Client: Which surface of the target, a DksA C4-type domain-containing protein from Streptomyces, does this minibinder cover?

Target: MRHPEREEQLHRDLLALAPDYQLDSVTTRFGGLRIHLADRFDEAGEYDGGFMDDATALADAAETASEHTCELCGAPGRPRFRGDQHHTRITTVCETCRTYPSDLAASLPVTQRGA

Starting binder: DDFDFDAFAEEIAYLFLLYRRIREELKELDSDDSWLRELFRLLVERFRLQMETASPEEFPDIILEAIDLVEELLDLIRRIRRRKRRKRRKRRRR

Backbone model:
């Protein structure tokens, strides 16, 4: 599904691995979720490699799915260029949403850029 | 008309270093990732066209935007490669 629901599903999956798990960050960049896991140590202070391996697999699956899910409608999509010559961004969109103009660029028709 | 090509020589050299890095990373991708090669080709063509058609006062913004986009593409390619290597290792264990 779309990014916020995918983040919530990842949260539930990570809670099943460890109820006190931590992430360093989750951002949306280049058309997909970018998930940075915090290293986990057990109560003895030893690195929890089992958790980290499993959590990485869950994060990888979420990032991969986000790169194939349209940000605007949730249909299958892929990363594409959107925007104008000066504000190009890479977003994940389906073929239908690819043809819509950027909302910000489309709502500002006031000037010729060279004036 | 204050544009100083010498002042931006380091940024342009860095951009071409990033281009080389991306070409190296793309050699290691399989045929299923042709869309990444397409994105890179479009980025390079866009930069070339922008520099050919812009006025000199626009050059700094064009160069810096190109660097930002190319850095993001390089990061994406590297992340995809790492994920694919991890997936192949887990598949072999099953």

Consultant: The binder's second helix lies against a hydrophobic patch around target P79 and F81. Its third helix runs past target F30 and along an acidic helical face bearing D60, E63 and E67. All structures here are computed, as is every verdict on whether a change helps, harms or preserves binding.

Client: What does R83K do to the binder?

Consultant: The modelled interaction gets weaker. Binder R83, in the third helix, forms salt bridges with target E63 and E67 and a hydrogen bond with T64. With lysine, no reliable pose emerges. Charge alone seems insufficient; arginine's broad guanidinium group can engage more partners at once.

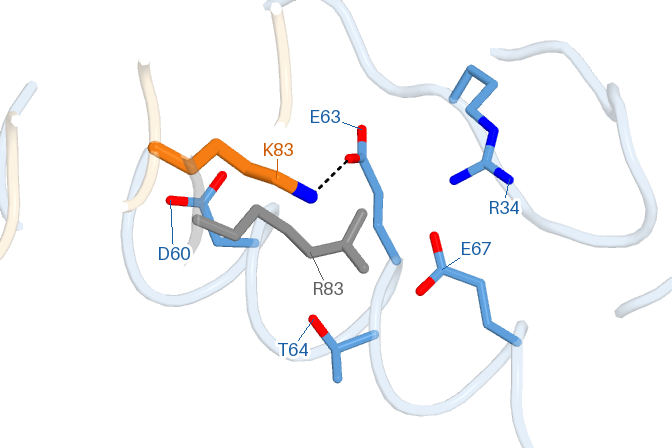
R83K near target E63, T64 and E67, with the old side chain gray, the new one orange and target residues blue. Only one of the repeated predictions is pictured each time, with dashes for its possible hydrogen bonds; the description keeps to bonds found in a majority of the models.

Client: And L69V/R83L?

Consultant: That is far inferior by the score, with no dependable placement. Leucine cannot replace the salt bridges of binder R83, a likely cost, though trimming L69, which only grazes target F30, may also contribute.

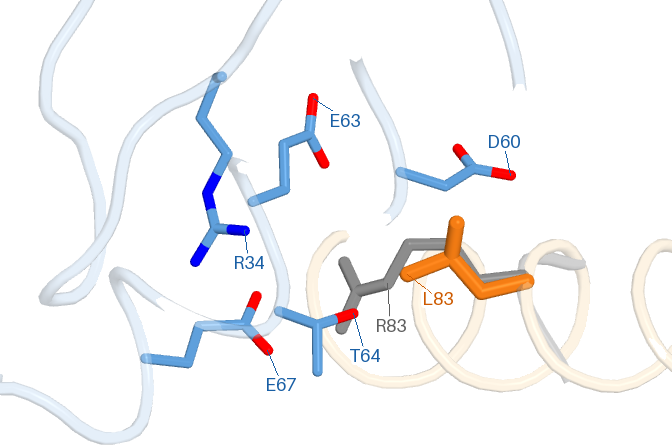
R83L laid onto the earlier pose, beside target D60, E63, T64 and E67.

Client: What about R79Q, a turn earlier than R83?

Consultant: It is expected to be a weaker binder. Binder R79 pairs with target E63 and hydrogen-bonds to H36, despite lying close to the positive R34. Neutral glutamine leaves the pose uncertain, suggesting that the attraction outweighs the repulsion.

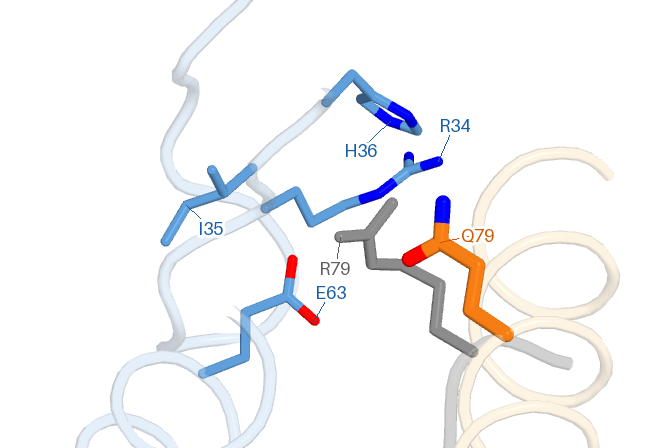
R79Q with target R34, H36 and E63.

Client: How does L42F fare in the second helix?

Consultant: The score is essentially level. Phenylalanine keeps the leucine's contact with target F81 and reaches T88, but binder L43 loses touch with F81, perhaps cancelling the gain. The starting design remains the parent sequence.

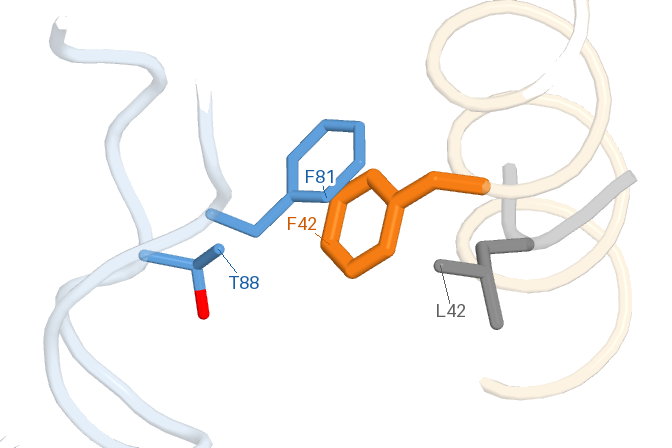
L42F beside target F81 and T88.

Client: What follows from E72K/R86K?

Consultant: The modelled interaction gets much weaker. In the parent sequence, binder E72 rests on target F30, while R86 touches T56 and pairs with D60. The variant has no trustworthy pose, and the charge reversal cannot be separated from the arginine replacement.

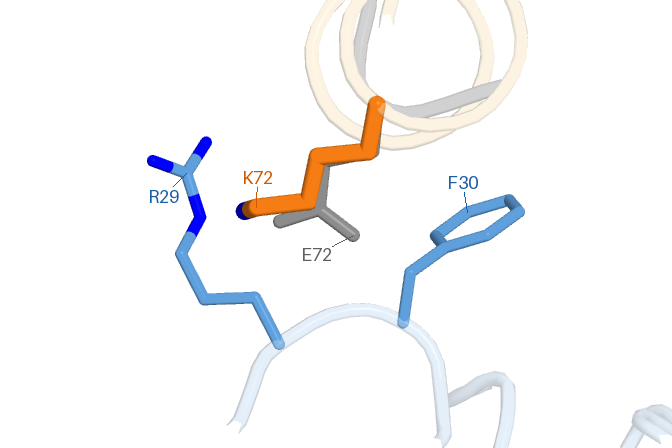
E72K laid onto the earlier pose, near target R29 and F30.

Client: And E72F/L76F?

Consultant: A much weaker binder is expected. Both original side chains lie against target F30. Two added rings might crowd that spot, but without a credible pose this is conjecture.

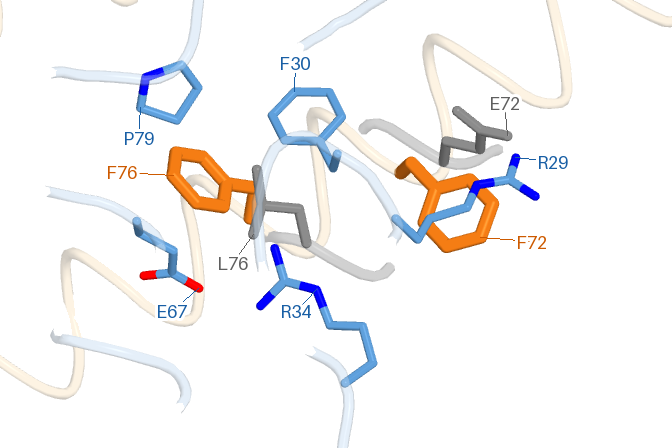
E72F/L76F among target R29, F30, R34 and E67.

Client: What does the step to R46W bring?

Consultant: It is superior by the score and becomes the parent sequence. Binder R46 hydrogen-bonds to the backbone of target D84 and Q85; tryptophan instead settles against F81 and T88. Its broad ring plausibly suits that surface better. Elsewhere, binder W35 reaches target R78 and binder D75 pairs with target R34, while L42 leaves F81.

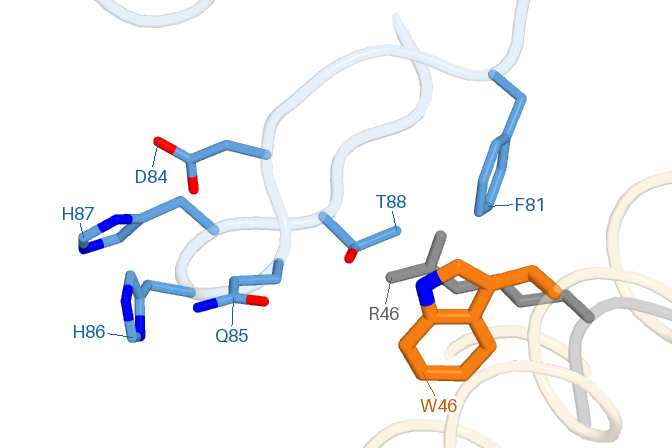
R46W with target F81, D84, Q85 and T88.

Client: With W46 in place, what does L42E do?

Consultant: The modelled interaction gets stronger, so this change is carried forward too. Binder L42 has no lasting contact at this point, whereas glutamate touches target F81 and forms a salt bridge with R78. Binder L39 also gains target P79. An acid appears to suit this positively charged edge of the patch.

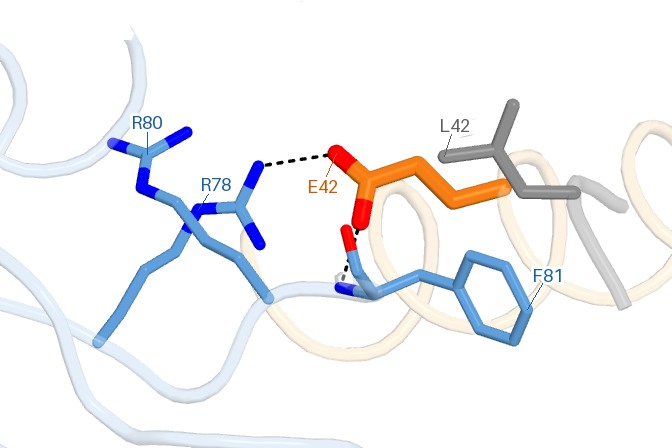
L42E near target R78, R80 and F81.

Client: Next, Q50L?

Consultant: Predicted binding holds about steady. Binder Q50, further along the second helix, now just brushes target T111, and leucine finds no lasting partner, so little is at stake.

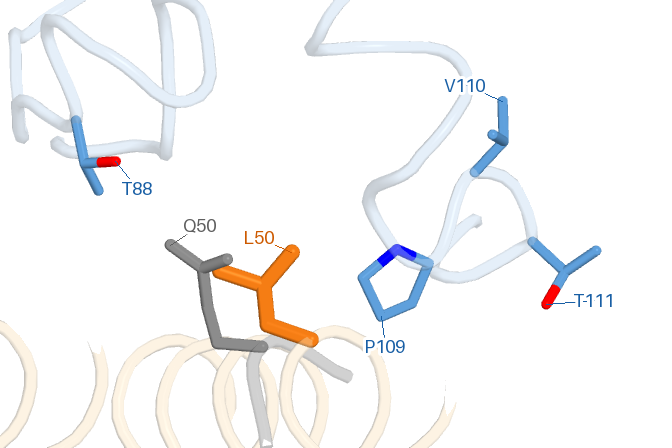
Q50L with target T88, P109, V110 and T111.

Client: And Q50M?

Consultant: Again the score hardly moves. Methionine reaches target Q85, and binder E65 and L69 meet target T88, but these contacts bring no evident benefit. The parent sequence keeps Q50.

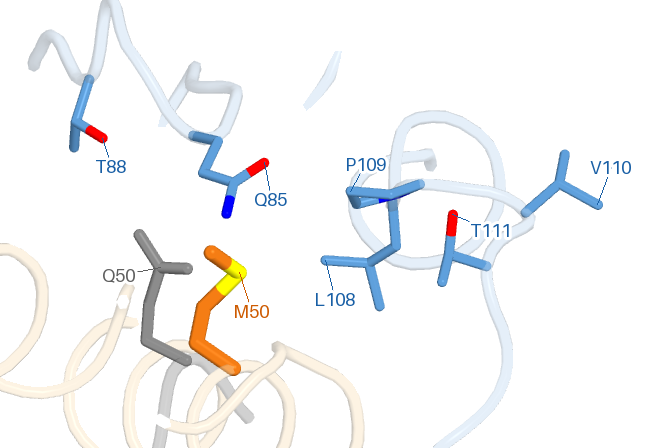
Q50M with target Q85, T88 and T111.

Client: What happens with R79T/R83Y?

Consultant: The pair is far inferior by the score. Both binder arginines form salt bridges with target E63, and R83 also with E67. Neither replacement is charged, which probably explains why no convincing pose remains.

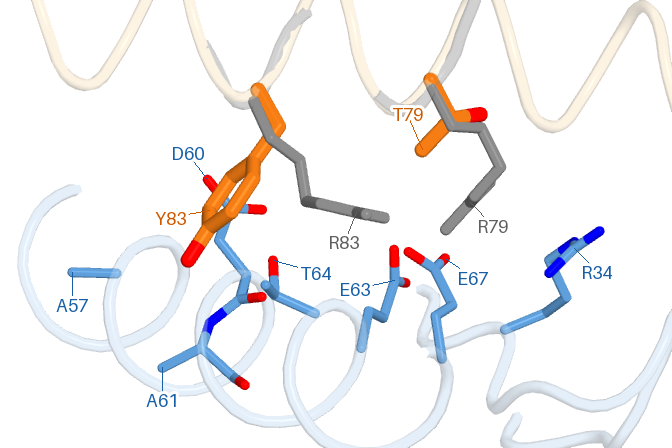
R79T/R83Y laid onto the earlier pose, with target R34, D60, E63 and E67.

Client: How about L73F?

Consultant: The modelled interaction is much the same. Leucine and phenylalanine both sit against target F30, so this third-helix position seems to accept either hydrophobic shape. L73 stays.

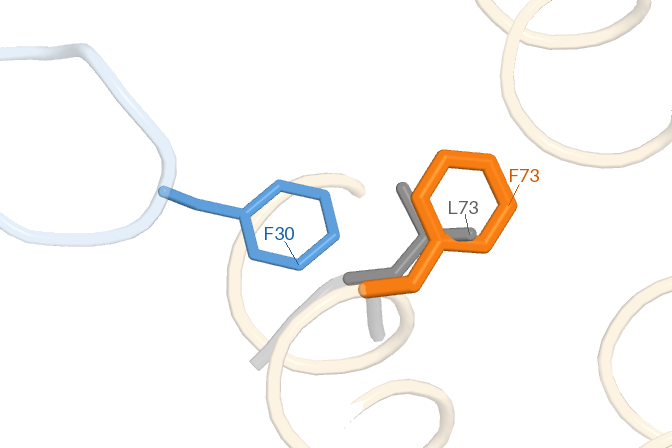
L73F beside target F30.

Client: And R83G?

Consultant: Expect a weaker binder. Glycine gives up the arginine's links to target E63, T64 and E67, and the pose shifts. Binder R79 moves onto target D60 and T64, while binder E42 loses target R78. R83 thus seems to help position both helices.

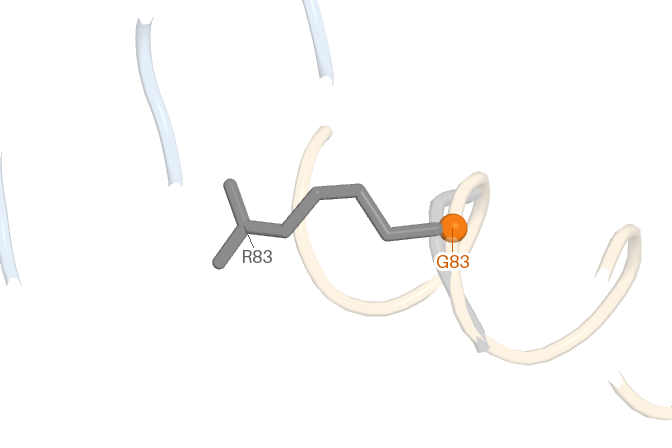
R83G, with the old binder laid onto the new pose and no target residue close enough to draw.

Client: What comes of E42D/E65T?

Consultant: They tie with the parent sequence, near enough, and are not kept. The shorter aspartate still touches target F81 but loses the R78 salt bridge, and threonine drops a faint contact with target T88. Binder L39 gains F81, which may compensate. That salt bridge therefore looks dispensable, and may not fully explain the L42E result.

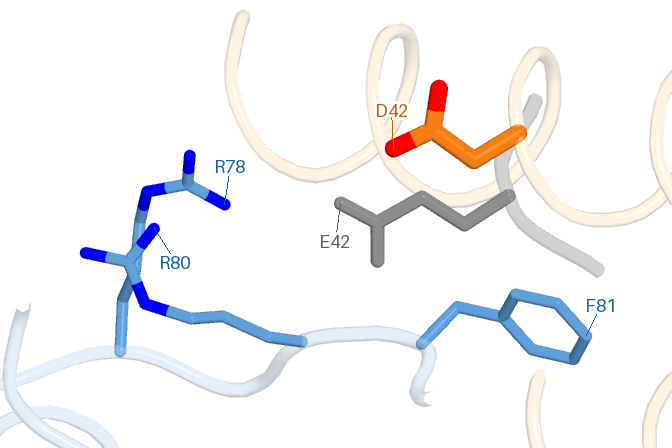
E42D near target R78, R80 and F81.

Client: What does L39S do?

Consultant: The modelled interaction becomes far weaker. Binder L39, in the second helix, nestles against target F30 and P79; small, polar serine only skims the patch. Binder W35 and E42 also lose target R78, suggesting that hydrophobic bulk here supports its neighbours.

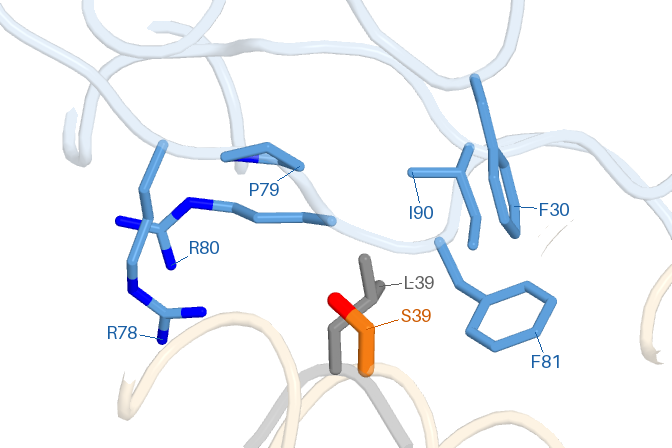
L39S among target F30, P79, F81 and I90.

Client: And I80F/R83K?

Consultant: This variant is far inferior by the score and lacks a reliable pose. Binder I80 has only a glancing contact with target E67, while R83 forms a salt bridge there. R83K alone was already unfavorable; phenylalanine may add to the harm, though the parent sequence has since changed.

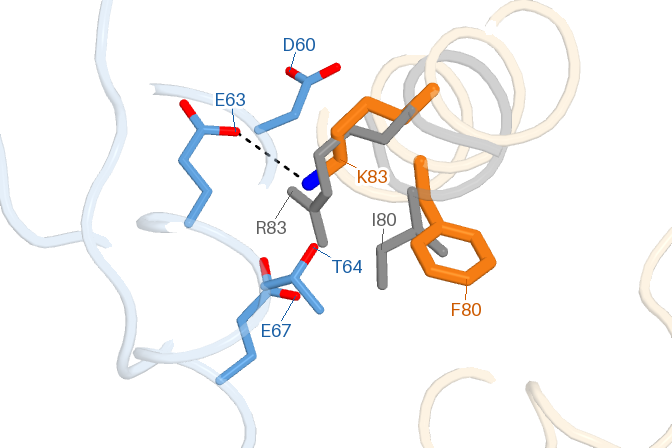
I80F/R83K facing target D60, E63, T64 and E67.

Client: How does L39F/K90R compare?

Consultant: It is expected to be a stronger binder and becomes the parent sequence. Binder F39 keeps target F30 and P79 and adds R80, F81 and I90. Late in the third helix, K90 hardly reaches the target, whereas R90 rests on A57 and pairs with D60. Fuller packing and the new salt bridge are both plausible causes, and neither is isolated.

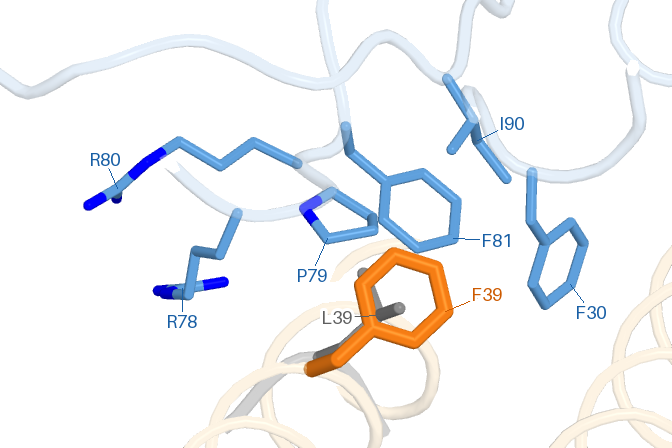
L39F among target F30, P79, R80, F81 and I90.

Client: And L76W/R90L?

Consultant: The modelled interaction gets weaker. Binder L76 has only light contacts, while tryptophan presses on target R29, F30, G32 and E67, hydrogen-bonding to the last. Leucine at 90, however, loses the salt bridge to target D60. That loss may outweigh the added contacts, or the tryptophan may itself fit poorly.

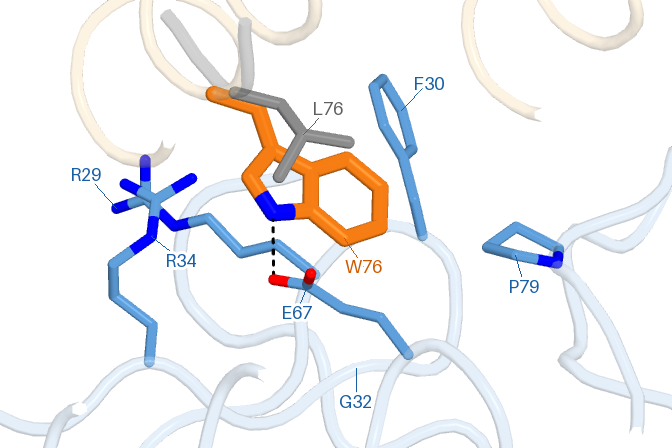
L76W with target R29, F30, G32 and E67.

Client: Which design is best overall?

Consultant: The one carrying L39F/L42E/R46W/K90R. It is far superior to the start by the score, and its interface is predicted with confidence.

Final binder: DDFDFDAFAEEIAYLFLLYRRIREELKELDSDDSWLREFFRELVEWFRLQMETASPEEFPDIILEAIDLVEELLDLIRRIRRRKRRKRRRRRRR

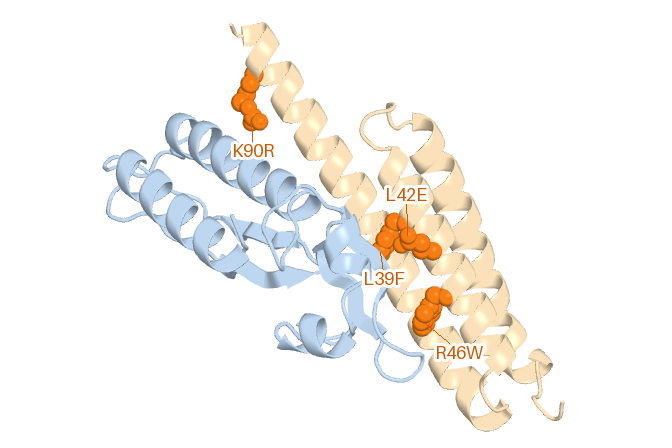
The final complex, with the target pale blue, the binder pale orange and side chains differing from the start as orange spheres.

Client: So what does this target want from a binder?

Consultant: The predictions favor large hydrophobic side chains on the second helix: W35 against target R78 and P79, F39 between target F30 and F81, and W46 on target F81 and T88. Glutamate suits binder position 42, beside target R78, though aspartate appears tolerable. Position 73 accepts leucine or phenylalanine against target F30, and position 50 seems permissive.

Along the third helix, they favor arginines facing the target's acids: binder R79 and R83 toward E63, R83 also toward E67, and R86 and R90 toward D60. The evidence is firmest for 79 and 83, since 86 and 90 change only in pairs. Avoid replacing R83, even with lysine, neutralizing R79, or putting a small polar residue at 39. Be wary too of large rings at binder positions 72, 76 and 80, which appear only in pairs predicted to bind more weakly.